The target is a ribosomal protein L7Ae-like protein from Bacillales, or possibly one domain of it: MSYEKVKQAKHLSIGLKQTLKAIEQNLAQEIIIAKDADKRLTSKVIQFGAEKNLIVTYVDSMKQLGKASGIEVGAAAVAILKD

The starting binder is a nanobody, numbered here sequentially along its chain: EVQLVESGGGLVQAGGSLRLSCAASGFTSPPSQMTWYRQAPGKEREWVAAILELDETAYADSVKGRFTISRDNSKNTVYLQMNSLKPEDTAVYYCNVQFLDSSGIRHNYWGQGTQVTVSS

The two are predicted to dock like this:
């Protein structure tokens, strides 16, 4: 479900730093985090998302999230951006 | 329909403790994201703590180490244990619940709030 939403998204921010930037700039509408990512790194994404009252959803793996995002490496987090 | 009922607020002296509860009902599945916010008079509402679908928790810096969020999925209830309370914690505390339905649509619900007053 969430992998398909990422594949179909018109605009994404891919990766931890880019997701945090998108949240800070009010560009994000939904946040996706990989379950196998380092919790210490993803905790900031959760905090920033909650501060903006954004929903956070989980997917199983960084590898699959990266693939769904169209990159050849894993992604710990992705933001689906507002149109 | 979804209903959120906060309880546990009250008047307490600085250094004291309170435990807030938010009972959620009417969900088709367990709530995935439950969050506490607070709003002091004349101020913007601020985020306090969140618990997500993997029981991952996050806290605002101002409450970290003093507040603990938890939940009981069998009761669809989220708790906020507030220790070492300060006058600055005085606010109306709001429960917030979010989930995505089977069609992928975001639902976002707010409780009515419970007053916490910390006297010096």
């Amino acid at each position: 479900m969430s992998y398909e939403k990422v594949k179909q998204a018109k605009h994404l921010s891919i990766g931890l730093k880019q997701t945090l930037k998108a949240i800070e700039q009010n560009l994000a509408q939904e946040i996706i985090i990989a379950k196998d990512a380092d919790k210490r790194l993803t905790s900031k994404v959760i905090q920033f998302g909650a501060e903006k009252n954004l929903i956070v959803t989980y997917v199983d793996s960084m590898k699959q999230l990266g693939k769904a995002s169209g990159i050849e490496v894993g992604a710990a987090a992705v933001a689906i951006l507002k149109d | 329909e979804v209903q959120l009922v906060e309880s546990g607020g009250g008047l307490v002296q600085a250094g004291g403790s309170l435990r807030l509860s938010c009972a959620a009902s009417g969900f088709t599945s367990p709530p995935s994201q439950m969050t506490w916010y607070r709003q002091a008079p004349g101020k913007e509402r601020e985020w306090v703590a969140a618990i997500l679908e993997l029981d991952e928790t996050a806290y605002a810096d101002s409450v970290k180490g003093r507040f603990t969020i938890s939940r009981d999925n069998s009761k669809n209830t989220v708790y906020l244990q507030m220790n070492s309370l300060k006058p600055e914690d005085t606010a109306v505390y709001y429960c917030n619940v979010q989930f995505l339905d089977s069609s992928g649509i975001r639902h976002n619900y707010w409780g009515q709030g419970t007053q916490v007053t910390v006297s010096s």

The site on the target combines helical residues (K39, I46, Q47, A50, E51), strand residues (including V56 to V59) and loops (including K35 and N53 to I55). Initially, the binder's CDR2 lies against target I46 and Y58, its CDR3 faces target N53 and I55, and CDR1 and the framework add further contacts.

All structures and binding outcomes here are computer predictions, not measurements. Mutations always refer to the binder, and each variant is built on and compared with the working design, the best so far.

Modeling suggests that with E53W, in CDR2, the binder loses much of its affinity. The glutamate rests against target Y58, whereas the tryptophan finds no stable partner. A bulky ring probably cannot fit where the slimmer, polar chain lies.

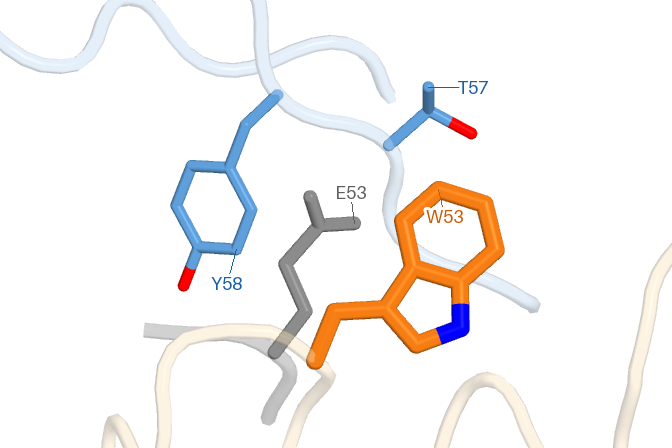
E53W beside target T57 and Y58, with the old side chain in gray, the new one in orange and target residues in blue. Only one of the repeated predictions is pictured each time, with dashes for its possible hydrogen bonds; the text counts only contacts that most of the models share.

Our model estimates that L100M, in CDR3, leaves binding about the same. Leucine touches target I55 and T57; methionine keeps only I55, while contacts elsewhere reshuffle. Either nonpolar chain seems adequate beside the isoleucine, and leucine stays.

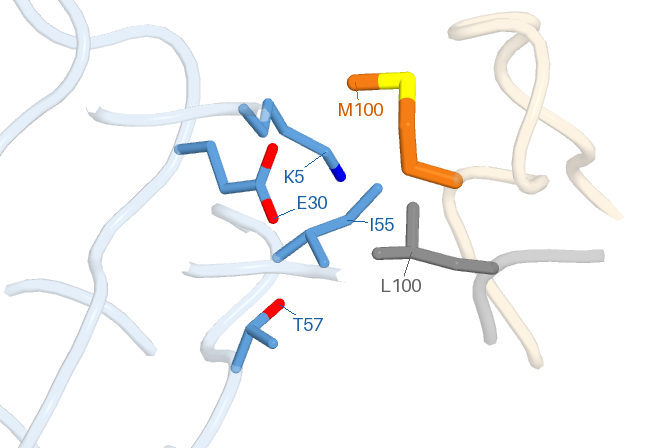
L100M with target K5, E30, I55 and T57.

L54Y, in CDR2, would make binding stronger on this prediction. Both residues lie against target K35 and Y58, but a ring offers a broader face to the lysine's chain and the target's tyrosine, which may explain the gain. Binder E53 also acquires a hydrogen bond to the backbone of target Y58. L54Y enters the working design.

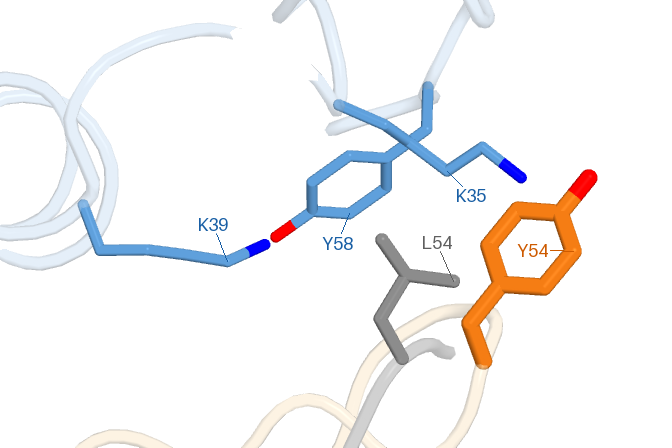
L54Y with target K35, K39 and Y58.

Following L52W, also in CDR2, the target is expected to be bound about as well as by the working design. Leucine contacts target I46 and V56; tryptophan contacts V56 and Y58 and hydrogen-bonds to the V56 backbone. However, binder Q33 loses its bonds to the backbone of target L54 and V56, and binder E53 loses its bond to Y58. Gains and losses plausibly cancel, and the mutation is not kept.

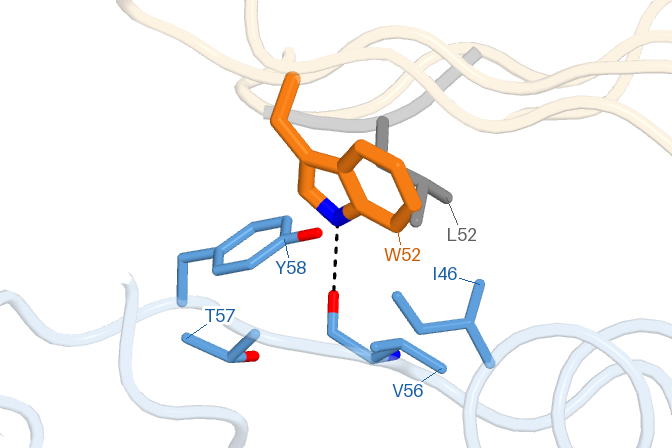
L52W with target I46, V56, T57 and Y58.

N96I, in CDR3, sharply weakens predicted binding. The asparagine hydrogen-bonds to target N53, which isoleucine only grazes, and binder W110 also loses contact with that residue. An amide needs hydrogen-bonding partners, so replacing one with a hydrocarbon is likely costly, despite new bonds elsewhere.

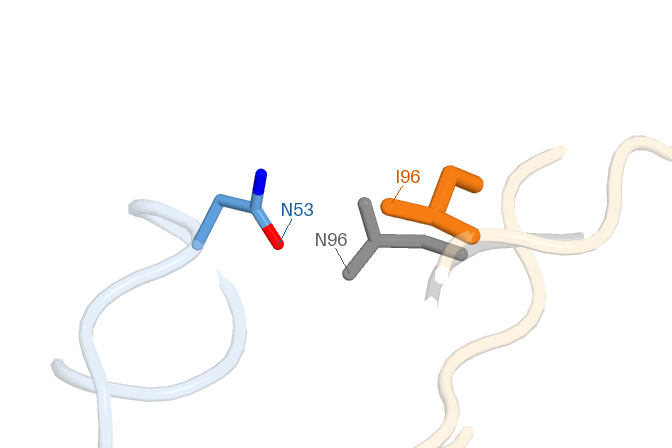
N96I with target N53.

The computed effect of F99L, in CDR3, is roughly neutral. Both side chains make only marginal contact with target I55. Nearby hydrogen bonds are traded, with binder Y37 losing two while W47, Y59 and R106 each gain one. Phenylalanine stays.

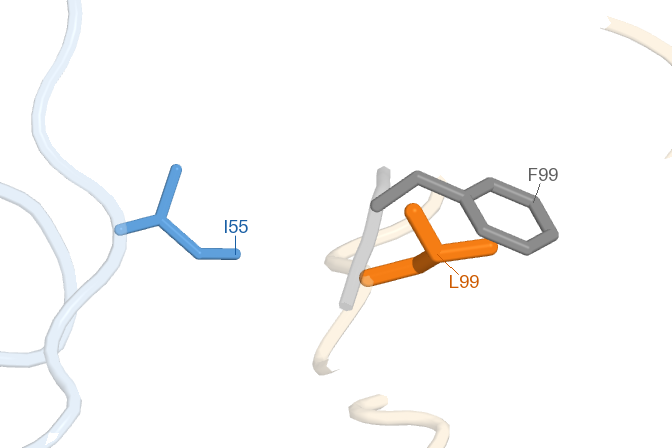
F99L with target I55, the old binder superimposed on the new pose.

Modeling suggests that F99Y costs the binder a great deal of affinity. Tyrosine, like phenylalanine, hardly reaches target I55. Elsewhere, binder Y37 stops packing against target N53, binder E53 stops packing against target Y58, and the backbone bond from binder G104 to target K5 disappears. The local contacts do not explain why one hydroxyl matters so much.

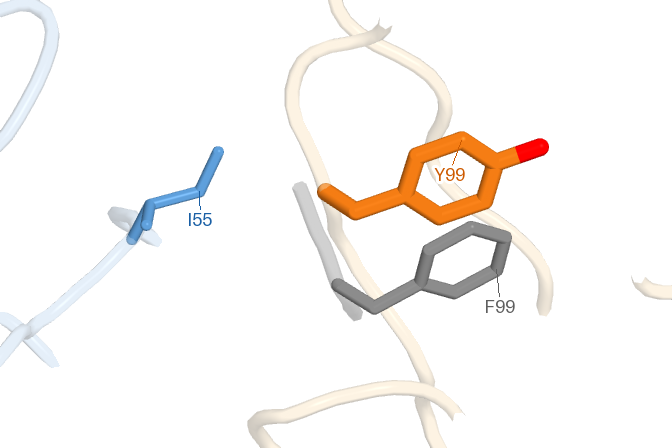
F99Y with target I55.

Our model estimates that L100E+G104R, both in CDR3, greatly diminishes binding. Glutamate exchanges leucine's contact with target I55 for a salt bridge to K5, but sits near the like charge of target E30. Arginine forfeits glycine's backbone bond to K5 and scarcely meets that lysine. Binder R106 gains a salt bridge to E30 while losing its bond to the target N53 backbone. New salt bridges evidently do not guarantee a gain, though neither mutation can be blamed alone.

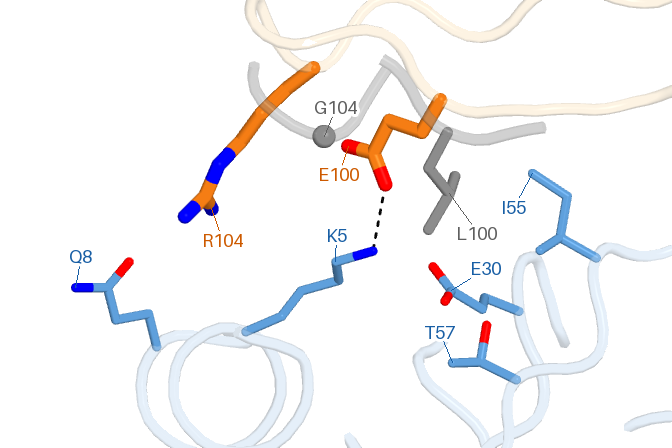
L100E+G104R with target K5, Q8, E30, I55 and T57.

F99S would make binding weaker, according to the prediction. Serine has no lasting target contact, and binder Y37, G104 and R106 each lose a hydrogen bond to the target. Since leucine is tolerated here but serine and tyrosine are not, position 99 may need a purely nonpolar side chain to support the shape of CDR3.

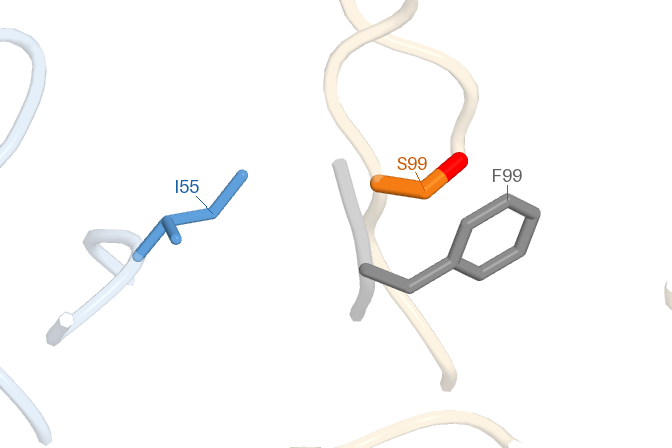
F99S with target I55.

Following E53N+Q98N, in CDR2 and CDR3, the target is expected to be bound better than by the working design. Both shorter side chains preserve the old contacts: position 53 packs against target Y58 and bonds to its backbone, while position 98 touches target I55 and bonds to the target N53 backbone. Binder E56 gains a salt bridge to target K35, although several contacts lapse, including binder G104's bond to K5. Shorter chains may give up less freedom on binding, but the credit cannot be divided. Both mutations are carried forward.

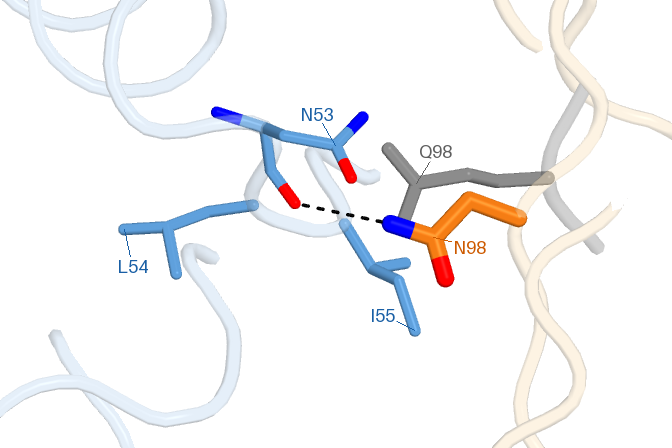
Q98N with target N53, L54 and I55.

A58S, in CDR2, leaves modeled binding essentially unchanged. Alanine and serine each just brush target I46, and the hydroxyl finds no partner on the target. Alanine is retained.

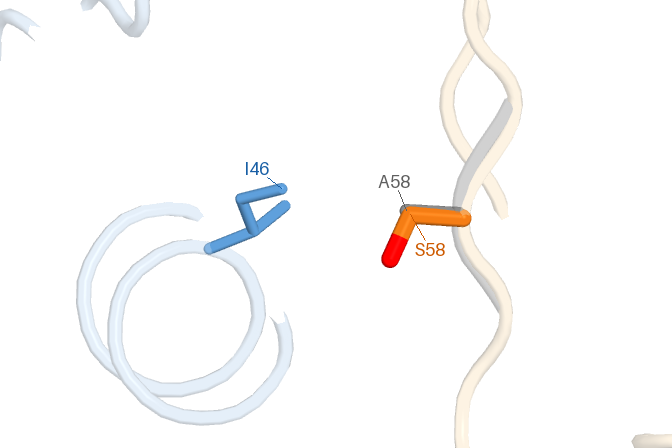
A58S with target I46.

The computed effect of Y54W is about neutral. Tyrosine by now covers target K35, Y58 and V59, and tryptophan extends this to D60. One ring apparently captures what this surface offers, so tyrosine stays.

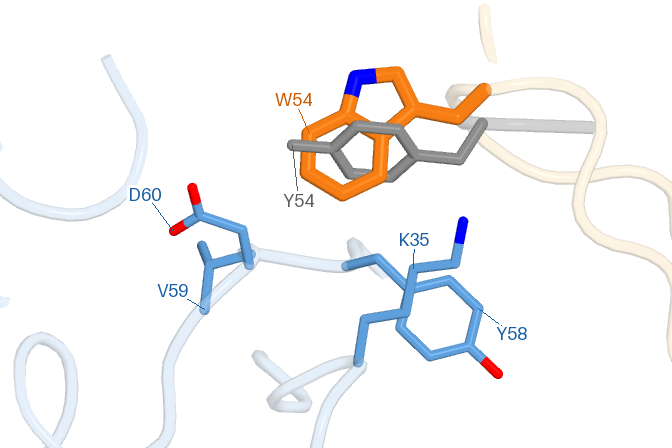
Y54W with target K35, Y58, V59 and D60.

Modeling suggests that with L52Y the binder gains affinity. In the current working design, leucine contacts only target Y58, whereas tyrosine spans I46, V56 and Y58. Binder L100 also picks up target E30. Tyrosine seems large enough to fill this hydrophobic patch without disrupting binder Q33's hydrogen bonds, as tryptophan does. L52Y joins the working design.

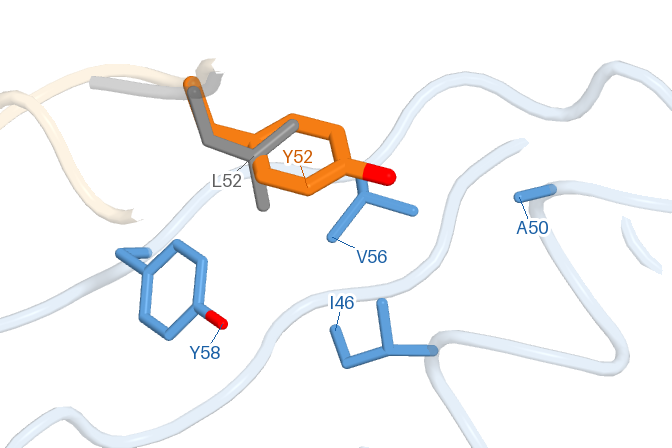
L52Y with target I46, A50, V56 and Y58.

Our model estimates that N53M+R106V, in CDR2 and CDR3, severely diminishes binding. Beforehand, binder N53 bonds to the target Y58 backbone, and R106 bonds to the target N53 backbone while lying against I55. The variant yields no reliable pose, so its contacts cannot be read. Losing two polar side chains is a plausible cause, but their effects cannot be separated.

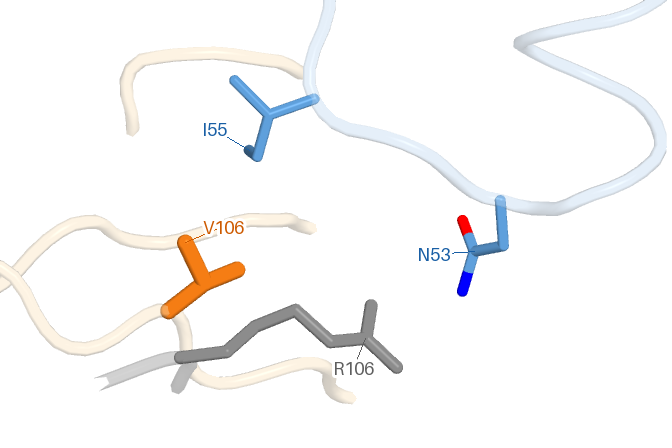
R106V with target N53 and I55.

Y52A would make binding weaker in this model. Alanine keeps contact with target Y58 but cannot reach I46 or V56. Binder Q33 also loses its bond to the target L54 backbone, and L100 parts from target Q29 and E30. This supports the idea that position 52 needs enough bulk to span the patch.

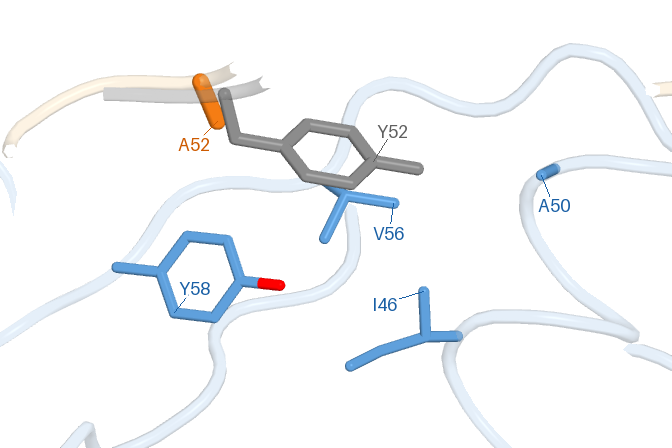
Y52A with target I46, A50, V56 and Y58.

Following Y54F+E56Q, both in CDR2, the target is expected to be bound about as well as before. Phenylalanine keeps tyrosine's contacts with target K35, Y58 and V59. Glutamine still lies against K35 and Y58, and replaces the salt bridge to target K39 with a hydrogen bond. Unless the two effects offset each other, neither the hydroxyl nor the charge is essential. The pair is not adopted.

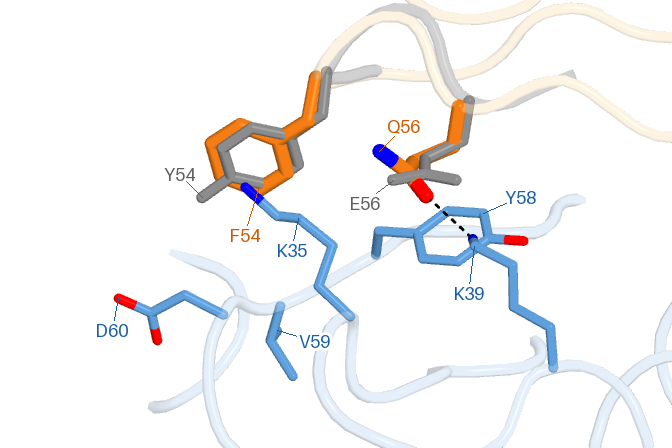
Y54F+E56Q with target K35, K39, Y58, V59 and D60.

The best design overall carries L52Y+E53N+L54Y+Q98N, has a confidently modeled interface, and is predicted to bind far better than the starting nanobody: EVQLVESGGGLVQAGGSLRLSCAASGFTSPPSQMTWYRQAPGKEREWVAAIYNYDETAYADSVKGRFTISRDNSKNTVYLQMNSLKPEDTAVYYCNVNFLDSSGIRHNYWGQGTQVTVSS

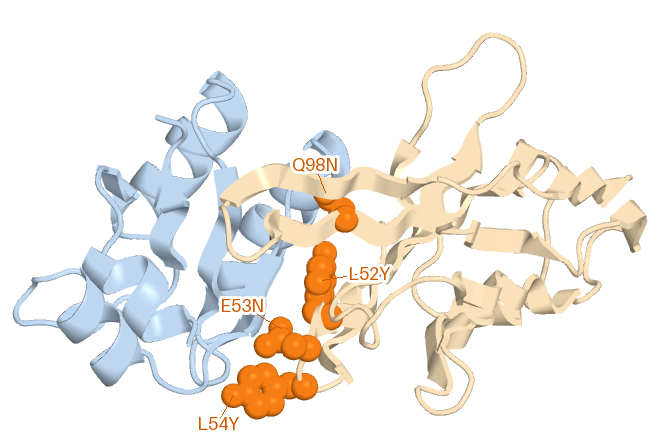
The final complex, with the target in pale blue, the binder in pale orange and the side chains that differ from the start as orange spheres.

For this target, the predictions favor aromatic packing from CDR2 around target Y58. Binder position 52 does best with tyrosine, spanning target I46, V56 and Y58. Position 54 suits a ring against target K35, Y58 and V59, with no advantage from a larger one. Between them, position 53 favors a modest polar side chain that bonds to the target backbone, while glutamate, or apparently glutamine, at 56 meets target K39.

The predictions also favor keeping the polar network around target N53, supplied by binder Y37, N96, N98, R106 and N108, along with Q33's bonds to the neighboring target backbone. Binder W47 covers the target helix, and positions 99 and 100 suit nonpolar side chains. They disfavor tryptophan at 53, alanine at 52, isoleucine at 96 and hydroxyl-bearing residues at 99, as well as paired charges at 100 and 104 or paired nonpolar replacements at 53 and 106.